The target was the R-spondin Fu-CRD domain-containing protein from Otophysi.

Target sequence: MCFHVAEKRPALFQRQSFRQMLQNLFLVQMHWQLLALLYLVCQTLISTFAVRKRSESWRQDCRSCLECSKENGCLRCSERLFLFLNRDGMRHHGSCVHSCPSGHFGLRGKDLNRCMKCKAPECERCFNKDFCTKCKGGYLLFKGKCFKNCPEGTFPQSTDCVEGCVLSMFGLWGEWSPCQHNGLSCGVRWGQQSRTRELSRNTPEETEALCPPQTESSKCRMKIKCPKDKRKNVRREERRKPQKMLKLFGNKTRHPVQRSSAQRRVTSSQ

Starting nanobody (VHH), numbered sequentially along the chain: QVQLQESGGGLVQAGGSLRLSCAASGNIRSIKAIGWYRQAPGKEREFVAAISYYGYTYYADSVKGRFTISRDNAKNTVYLQMNSLKPEDTAVYYCASDDNIYWGQGTQVTVSS

Structure prediction before any mutation:
Amino acid sequence: MCFHVAEKRPALFQRQSFRQMLQNLFLVQMHWQLLALLYLVCQTLISTFAVRKRSESWRQDCRSCLECSKENGCLRCSERLFLFLNRDGMRHHGSCVHSCPSGHFGLRGKDLNRCMKCKAPECERCFNKDFCTKCKGGYLLFKGKCFKNCPEGTFPQSTDCVEGCVLSMFGLWGEWSPCQHNGLSCGVRWGQQSRTRELSRNTPEETEALCPPQTESSKCRMKIKCPKDKRKNVRREERRKPQKMLKLFGNKTRHPVQRSSAQRRVTSSQ
Amino acid sequence: QVQLQESGGGLVQAGGSLRLSCAASGNIRSIKAIGWYRQAPGKEREFVAAISYYGYTYYADSVKGRFTISRDNAKNTVYLQMNSLKPEDTAVYYCASDDNIYWGQGTQVTVSS
């Protein structure tokens, strides 16, 4: 006889409890799926904003740059520019410049142009590390080096120390003076003519005081014969050479400076 | 705005001489010195010589005594006289301003042994 208690499994009650357990599991799984989706959307949004902000931040550092890095800035500049490396903590940060900052010079290498430091801290601009061409304020340039005071035998001029009177500082020679001998422009075979040159207009006044005009004298031949009366009058009308040499007028006969020669003319007068 | 033009390069036997020229034009008032660099194959450019506006000269040790730099301010031209040339002097020679912004196109100097 089948035990009617064999149907003691209250199938309806167990099946309802089991169904409710399954529904709860589906709800929990849906909840986790929604949380996972929300987490994924959140991560995507965070990643998108981080990439955009990072891209905007370092683009300005990469202008005129052939090879750029987020961490070190520019690594390689275009052919005409110089790579300037700034120290940023324990790293370098590169940028491209048309001219190197104060205290640096441009070195054009085989593969890379870069800014290098001038050796002297007083130097603002140099051709290479050892040859300064412009000193920082408070210093004067002489022969590639910077001095607080000009060396002996040199004088301050603007930002440089200059040796005495350098020939390259003078302008063009002026016109030769008229050929004369003792104030006479006639009546003798030989006279003297002279010309001067002055410092160029760009020369400072302190240099002018140290560099008088250069004068050049030369012998010249006179062909004009004097009337007799002129010889007497020339003694009274002795010309004074103008103190100002006027470079504004055209260049004609001027005398070069000649060495004093003991050329004695044998004048046998009666 | 500044233009530098080299000339005078060529081929020469060891012990020979060449004279390079660098003509400067344009807005040159800010240039305090003009000089020469050279670059041999496979090497970085190196300083050779420079001359200031006032005529002071500077030379690399490797060329001192053999090369002479001079300038003609009326022509705005700088000259490099190269004597007793050695094969090691073979390079492209560049004229440059003291701000290193302006460089010429370079002129080839080749010294045969």
């Amino acid at each position: 006889m089948c035990f009617h208690v064999a149907e003691k499994r209250p199938a309806l009650f167990q099946r309802q409890s089991f169904r409710q357990m399954l529904q709860n599991l589906f709800l929990v799984q849906m909840h986790w799926q929604l949380l996972a989706l929300l987490y994924l959307v959140c991560q995507t949004l965070i990643s998108t904003f981080a990439v955009r902000k990072r891209s905007e931040s370092w683009r300005q550092d990469c202008r005129s740059c052939l090879e750029c890095s987020k961490e070190n800035g520019c690594l390689r500049c275009s052919e005409r520019l110089f790579l300037f490396l700034n120290r940023d903590g324990m790293r370098h940060h590169g940028s491209c410049v048309h001219s190197c900052p104060s205290g640096h010079f441009g070195l054009r290498g085989k593969d890379l142009n870069r800014c290098m430091k001038c050796k002297a801290p007083e130097c603002e601009r140099c051709f290479n590390k050892d040859f300064c061409t412009k000193c920082k304020g408070g210093y004067l340039l002489f022969k590639g080096k910077c001095f607080k005071n000009c060396p002996e035998g040199t004088f301050p001029q603007s930002t440089d120390c200059v040796e005495g009177c350098v020939l390259s500082m003078f302008g063009l020679w002026g016109e030769w003076s008229p050929c004369q001998h003792n104030g006479l422009s006639c009546g003798v075979r030989w006279g003297q003519q002279s010309r001067t040159r002055e410092l160029s207009r760009n020369t400072p006044e302190e240099t002018e005081a140290l560099c008088p005009p250069q004068t050049e004298s030369s012998k010249c031949r006179m062909k004009i014969k004097c009337p007799k009366d002129k010889r007497k009058n020339v003694r009274r009308e002795e010309r004074r050479k103008p103190q100002k040499m006027l470079k504004l007028f055209g260049n004609k006969t001027r005398h070069p400076v000649q060495r004093s020669s003991a050329q004695r003319r044998v004048t046998s007068s009666q | 705005q500044v233009q530098l033009q080299e000339s005078g390069g060529g081929l020469v036997q060891a012990g020979g001489s060449l004279r390079l020229s660098c003509a400067a034009s344009g807005n040159i008032r800010s240039i305090k010195a003009i000089g020469w660099y050279r670059q041999a194959p496979g090497k970085e450019r190196e300083f050779v010589a420079a001359i200031s506006y006032y005529g002071y000269t500077y030379y690399a040790d490797s060329v001192k005594g053999r090369f002479t730099i001079s300038r003609d301010n009326a022509k705005n031209t700088v000259y490099l006289q190269m004597n007793s040339l050695k094969p090691e002097d073979t390079a492209v020679y560049y004229c440059a301003s003291d701000d290193n912004i302006y460089w010429g196109q370079g002129t080839q100097v080749t010294v045969s042994s």

All structures and binding changes described here were predicted by computation, and none was measured.

## Design 1: Y59I

The binder's Tyr59, in CDR2, only grazed the target's Phe131. With isoleucine in its place, the design scored level with the starting nanobody, which remained the running best. Ile59 made no stable contact with the target, so the aromatic ring had probably contributed little.

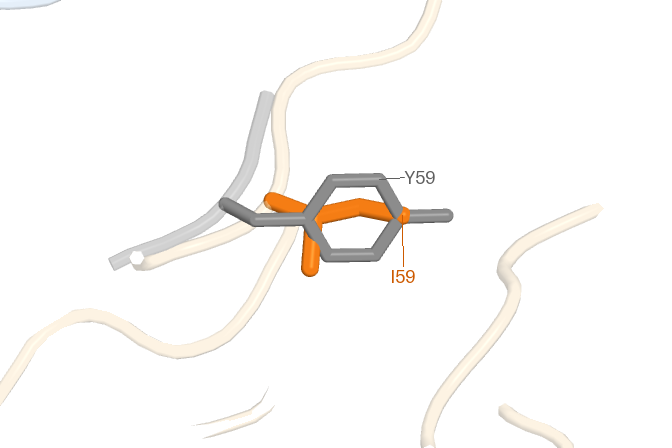
Y59I, with the old side chain gray and the new one orange; target residues, blue in close-ups, are too distant to appear here. The close-ups each come from a single predicted structure, whose polar contacts are dashed; the text follows the consensus of the predictions, so the two can differ.

## Design 2: A50W

Ala50 in CDR2, which rested against the target's Phe127, became tryptophan. The modelled interface deteriorated sharply. Trp50 reached the target's Phe127, Phe131 and Thr133, but the binder's Phe47 lost target Asn128, and its Asn100 lost target Gly106 and a backbone hydrogen bond to Arg108. The bulky indole probably pushed other parts of the binder out of place.

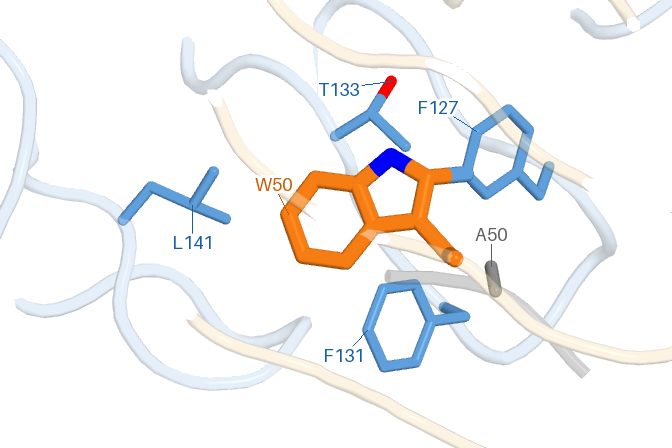
A50W beside target Phe127, Phe131, Thr133 and Leu141.

## Design 3: I34L

Ile34 in CDR1, in marginal contact with the target's Phe127, was exchanged for its isomer leucine. The modelled interaction got stronger, and I34L was carried forward in the new running best. Leu34 touched Phe127 just as lightly, while the binder's Tyr56 gained contacts with target Phe131 and Gly144. The different branching may have adjusted the nanobody's own packing, since direct contacts at position 34 did not explain the gain.

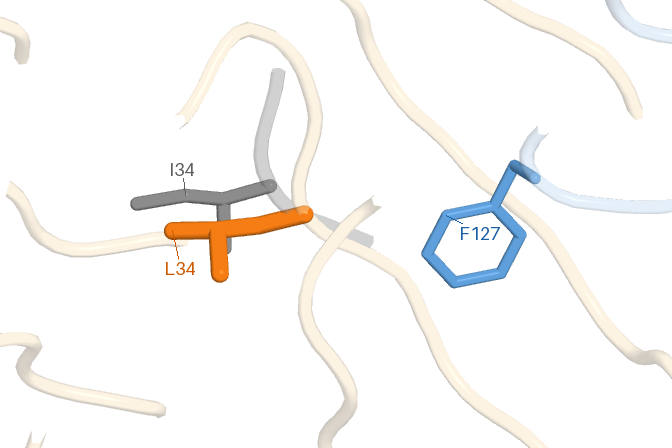
I34L beside target Phe127.

## Design 4: G35E

Glutamate replaced Gly35 in CDR1, which lay just within reach of the target's Phe127. This design scored far below the running best. It could not be placed reliably on the target, so its contacts were unknown. A likely cause was the burial of a charged side chain beside a hydrophobic ring, where glycine had taken up almost no room.

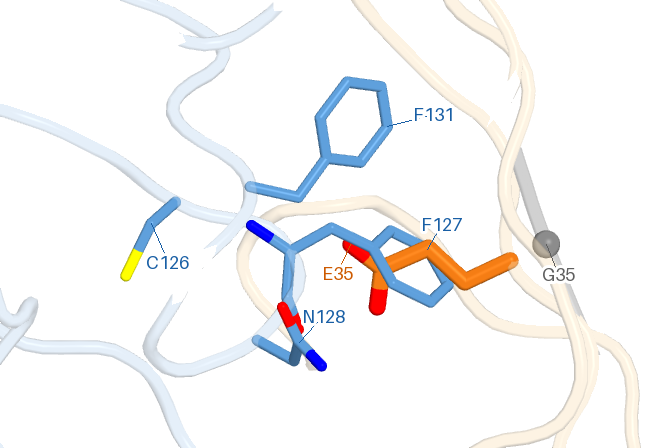
G35E laid onto the earlier design's pose, with target Cys126, Phe127, Asn128 and Phe131.

## Design 5: S30D/A33D

Two CDR1 residues became aspartate: Ser30, whose backbone hydrogen-bonded to the target's Arg125, and Ala33, which sat against the target's Thr133. The pair was greatly inferior to the running best by the score.

Asp30 held no lasting contact, and Asp33 only brushed target Phe127 and Thr133. Among other shifts, the binder's Ile101 lost its backbone hydrogen bond to target Arg108, and its Arg45 came close to that same positive residue. A carboxylate may have fitted poorly in the snug space of Ala33, but neither change was tested alone.

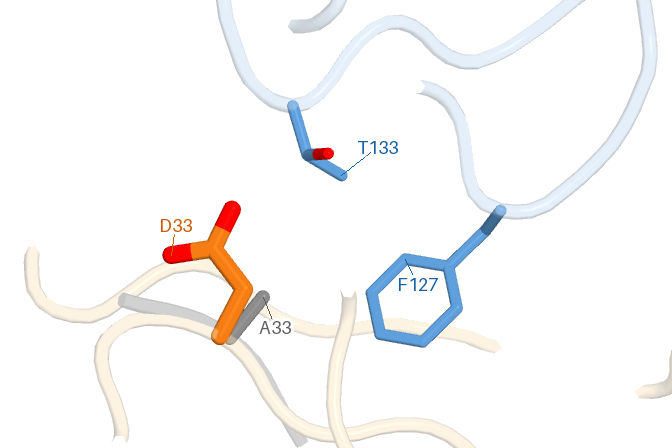
A33D with target Phe127 and Thr133, the old binder laid onto the new pose.

## Design 6: Y54R

Tyr54 in CDR2 leaned on the target's Asp160 and was changed to arginine. The modelled interface improved, making I34L/Y54R the running best. Arg54 kept the packing against Asp160 and added a salt bridge to it. Pairing opposite charges probably accounted for the gain, which came even though the binder's Arg45 moved near the like-charged target Arg108.

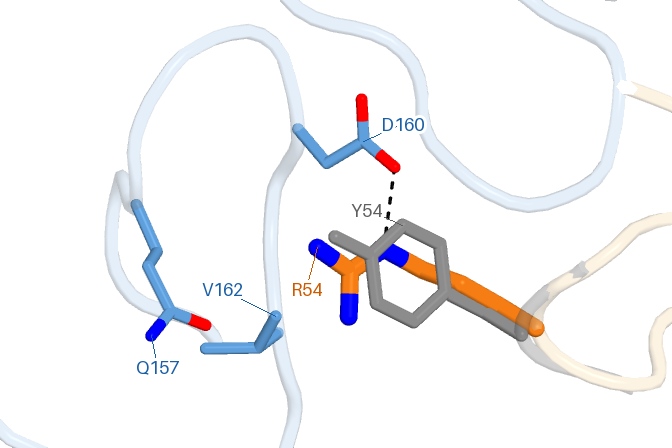
Y54R beside target Gln157, Asp160 and Val162.

## Design 7: Y56D/S97K

Tyr56 in CDR2 lay against the target's Phe131, Lys143 and Gly144, while Ser97 in CDR3 skimmed its Phe127. Changing them to aspartate and lysine left the modelled interaction about as strong as in the running best, and neither change was kept.

Asp56 retained only Lys143, and Lys97 still hardly met Phe127. New packing appeared with target Phe105, Leu107 and Phe131, but the binder's Ser30 and Asp98 lost their bonds to target Arg125, and Asp98 also lost its backbone pairing with Phe127. The gains and losses may have cancelled.

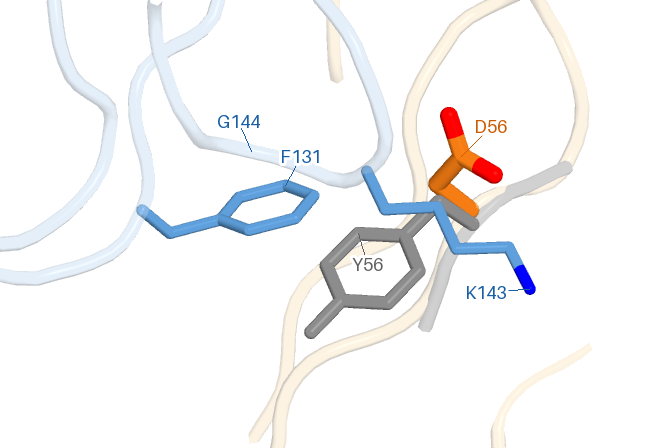
Y56D beside target Phe131, Lys143 and Gly144.

## Design 8: S30P

Proline took the place of the binder's Ser30, which bonded to target Arg125 through its backbone. The score hardly moved, and the running best stood. Pro30 preserved that hydrogen bond, although the binder's Asp98 lost its backbone bond with target Phe127. CDR1 apparently tolerated a more rigid residue here.

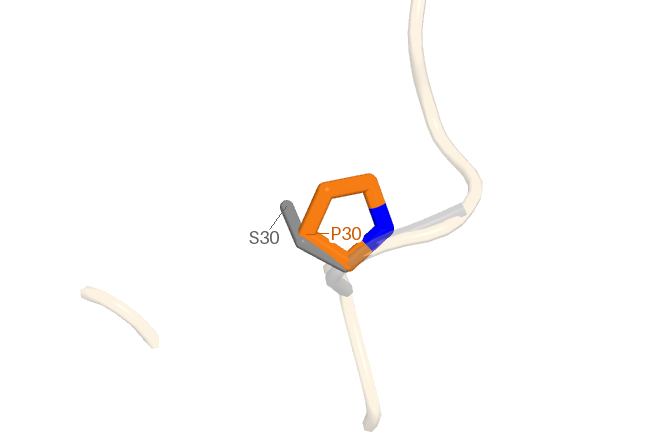
S30P, with no target residue near enough to be drawn.

## Design 9: S30Q

The same Ser30, with its backbone link to target Arg125, was next changed to glutamine. The modelled interface neither improved nor deteriorated appreciably, so the running best kept serine. Gln30 made the same bond, while the binder's Asp99 lost its packing against Arg125 and its Arg45 left target Arg108. A contact made by the main chain probably depended little on the side chain.

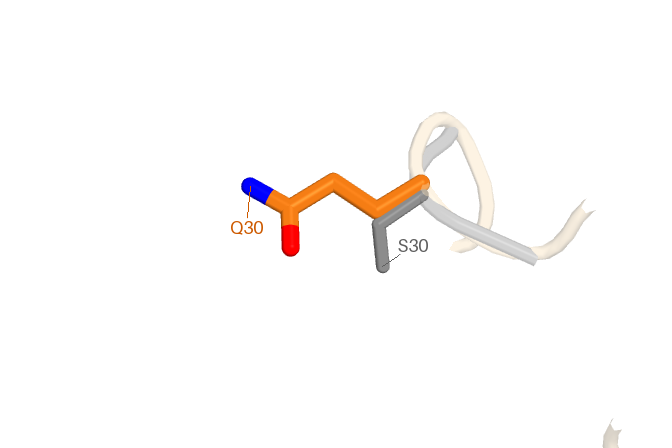
S30Q, with no target residue within drawing distance.

## Design 10: K32R/S52N

Lys32 in CDR1, loosely touching the target's Arg125 and Thr133, became arginine, and Ser52 in CDR2, at the edge of target Phe131, became asparagine. The result was superior by the score, and both changes joined I34L/Y54R in the running best.

Arg32 lay along target Thr133 and Lys134, hydrogen-bonded to the Thr133 backbone and formed a salt bridge with Asp160. Asn52 settled against target Phe131, while the binder's Tyr56 traded Phe131 and Gly144 for target Phe142. Arginine's broad guanidinium group can engage several partners at once, which plausibly helped, but the credit could not be divided between the two changes.

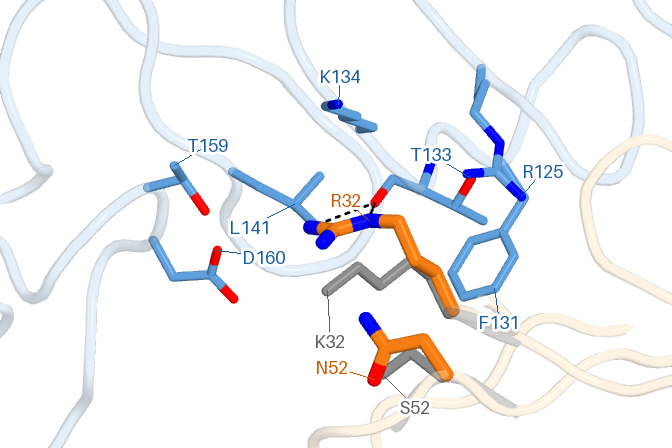
K32R/S52N with target Arg125, Phe131, Thr133, Lys134 and Asp160, the old binder laid onto the new pose.

## Design 11: G35D/Y56F

Aspartate replaced the binder's Gly35, which lightly touched target Phe127, and phenylalanine replaced its Tyr56, which rested on target Phe142 and Lys143. The modelled interaction got much weaker than in the running best, and no dependable binding arrangement emerged. Y56F removed only a hydroxyl, whereas G35D echoed G35E by putting an acid next to Phe127. That made position 35 the likelier cause, though this design did not isolate it.

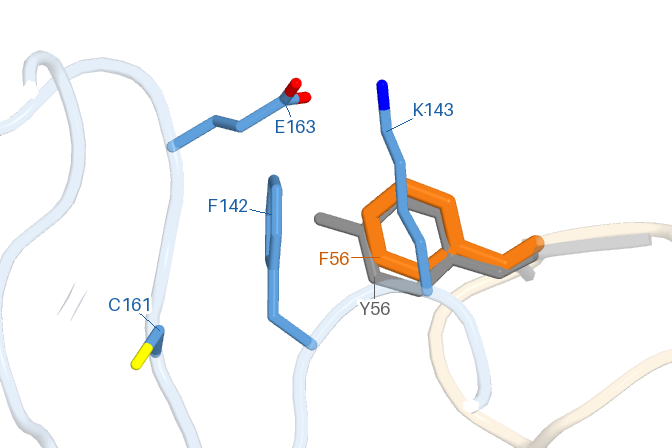
Y56F laid onto the earlier design's pose, with target Phe142, Lys143, Cys161 and Glu163.

## Design 12: Y58H

Tyr58 in CDR2, which contacted the target's Asp130 and Phe131, became histidine. The design scored about even with the running best and was not carried forward. His58 held on to Phe131 but not Asp130, and the binder's Tyr56 gained a hydrogen bond to target Glu163. The smaller ring seemed sufficient to cover Phe131.

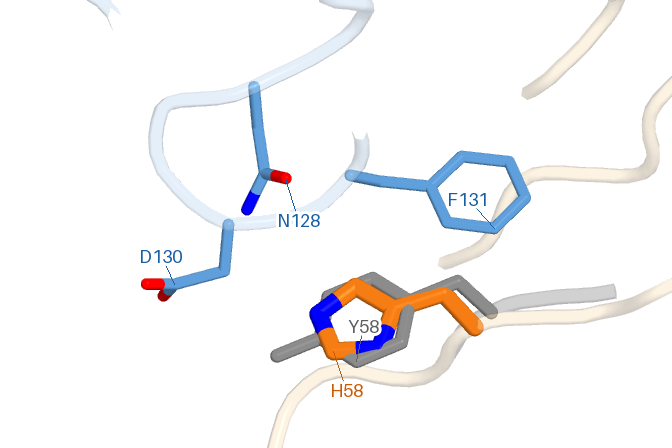
Y58H beside target Asn128, Asp130 and Phe131.

## Design 13: N100D

Asn100 in CDR3 sat against the target's Gly106 and hydrogen-bonded to the backbone there and at Phe127. Changing it to aspartate made no clear difference by the score, leaving the running best in place.

Asp100 touched target Phe82, Cys100 and Gly106, with hydrogen bonds to Ser99 and to the backbones of Cys100 and Gly106. Among other rearrangements, the binder's Asp99 lost its backbone bond with Gly106 and its salt bridge with target Arg125. The loop appeared to have exchanged one set of polar contacts for a comparable one.

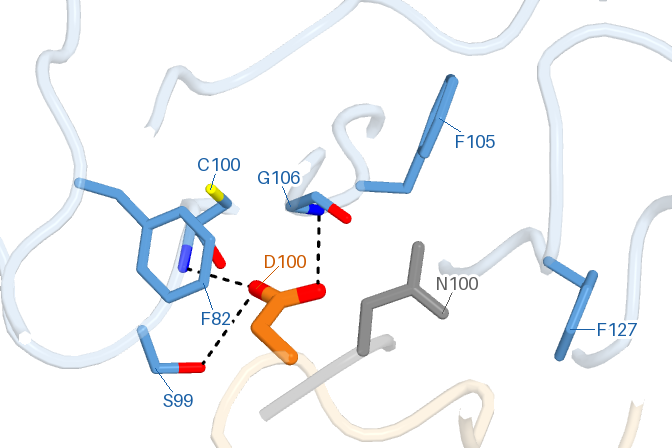
N100D among target Phe82, Ser99, Cys100, Gly106 and Phe127.

## Design 14: A50S/Y56K

In CDR2, Ala50, nestled against the target's Phe127 and Phe131, became serine, and Tyr56, against its Phe142 and Lys143, became lysine. The design fell far below the running best in score, and its position on the target was uncertain. Ser50 may have put a hydroxyl in a hydrophobic spot, and Lys56 may have been repelled by target Lys143. Either or both could have been responsible.

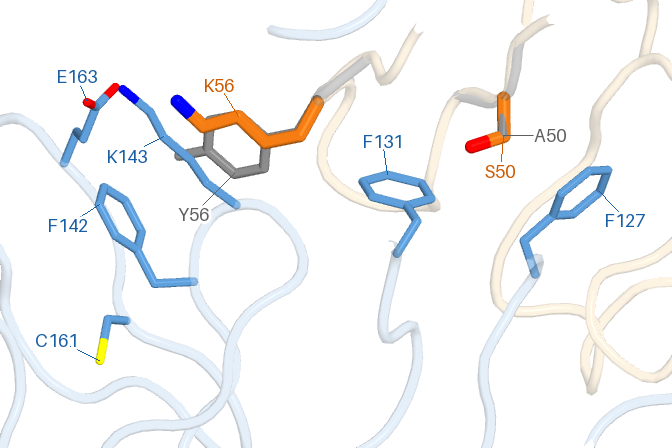
A50S/Y56K laid onto the earlier design's pose, with target Phe127, Phe131, Phe142 and Lys143.

## Design 15: Y56P/A96V

The binder's Tyr56, still contacting target Phe142 and Lys143, was changed to proline, and Ala96 in CDR3, which abutted target Phe127, to valine. The modelled interface deteriorated relative to the running best. Pro56 kept only Lys143, Val96 stayed on Phe127, and the binder's Asp98 lost a hydrogen bond to target Thr133. Proline may have strained CDR2, or valine may have crowded CDR3, but the two effects were not separated.

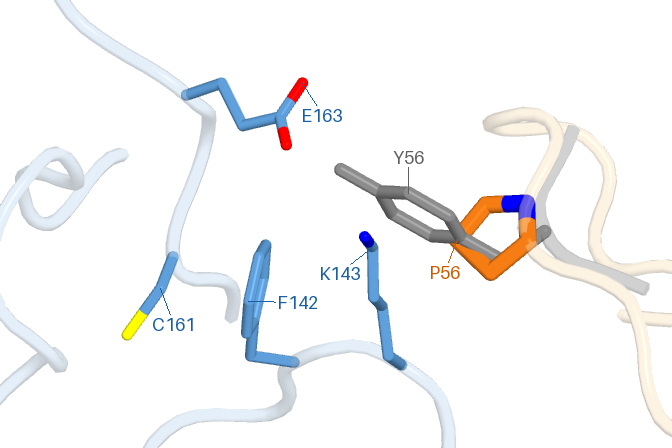
Y56P beside target Phe142, Lys143, Cys161 and Glu163.

## Design 16: D99M

Methionine replaced Asp99 in CDR3, which had a salt bridge with the target's Arg125 and a backbone hydrogen bond with its Gly106. The modelled interaction was essentially as strong as in the running best, and the change was not kept.

Met99 lay along Arg125 and paired its backbone with both Gly106 and target Cys126. The binder's Asn100 and Ile101 lost hydrogen bonds to target Phe127 and Arg108, respectively. The new packing and backbone pairing probably offset the lost bonds.

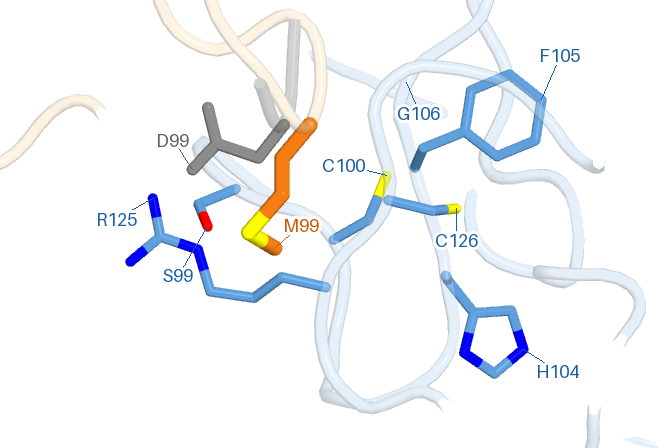
D99M among target Phe105, Gly106, Arg125 and Cys126.

## The best design and what the target favored

The best design overall was design 10, carrying K32R/I34L/S52N/Y54R. It scored far above the starting nanobody, and its interface was predicted with confidence.

Final sequence: QVQLQESGGGLVQAGGSLRLSCAASGNIRSIRALGWYRQAPGKEREFVAAINYRGYTYYADSVKGRFTISRDNAKNTVYLQMNSLKPEDTAVYYCASDDNIYWGQGTQVTVSS

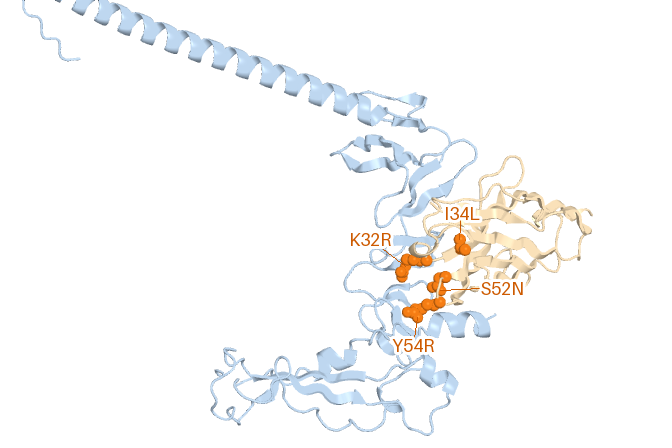
The whole final complex, with the target pale blue, the binder pale orange and the side chains that differ from the start as orange spheres.

The predictions favored a close, uncharged fit around the target's Phe127 and Phe131. The binder's aromatic Tyr37, Phe47 and Tyr58 supplied it, together with Asn52 and the small Ala50 and Ala96. Nearby, leucine was preferred to isoleucine at binder position 34.

Around this core, they favored matched polar contacts. Arginines at binder positions 32 and 54 both paired with target Asp160. In CDR3, Asp98 and Asp99 paired with target Arg125, although the charge at 99 was dispensable, and residues 98 to 101 hydrogen-bonded to target Gly106, Arg108 and Phe127. Binder positions 30, 58, 59, 99 and 100 accepted the single changes tried without predicted gain.

The predictions argued most clearly against an acid at binder position 35 and great bulk at 50. Aspartates at 30 and 33, serine at 50, lysine or proline at 56 and valine at 96 appeared in designs that scored below the running best, but only in pairs, so each remained merely suspect. The safest predicted choice was to keep Gly35, Ala50 and Ala96 small next to the target's Phe127 and to offer its Asp160 a positive charge.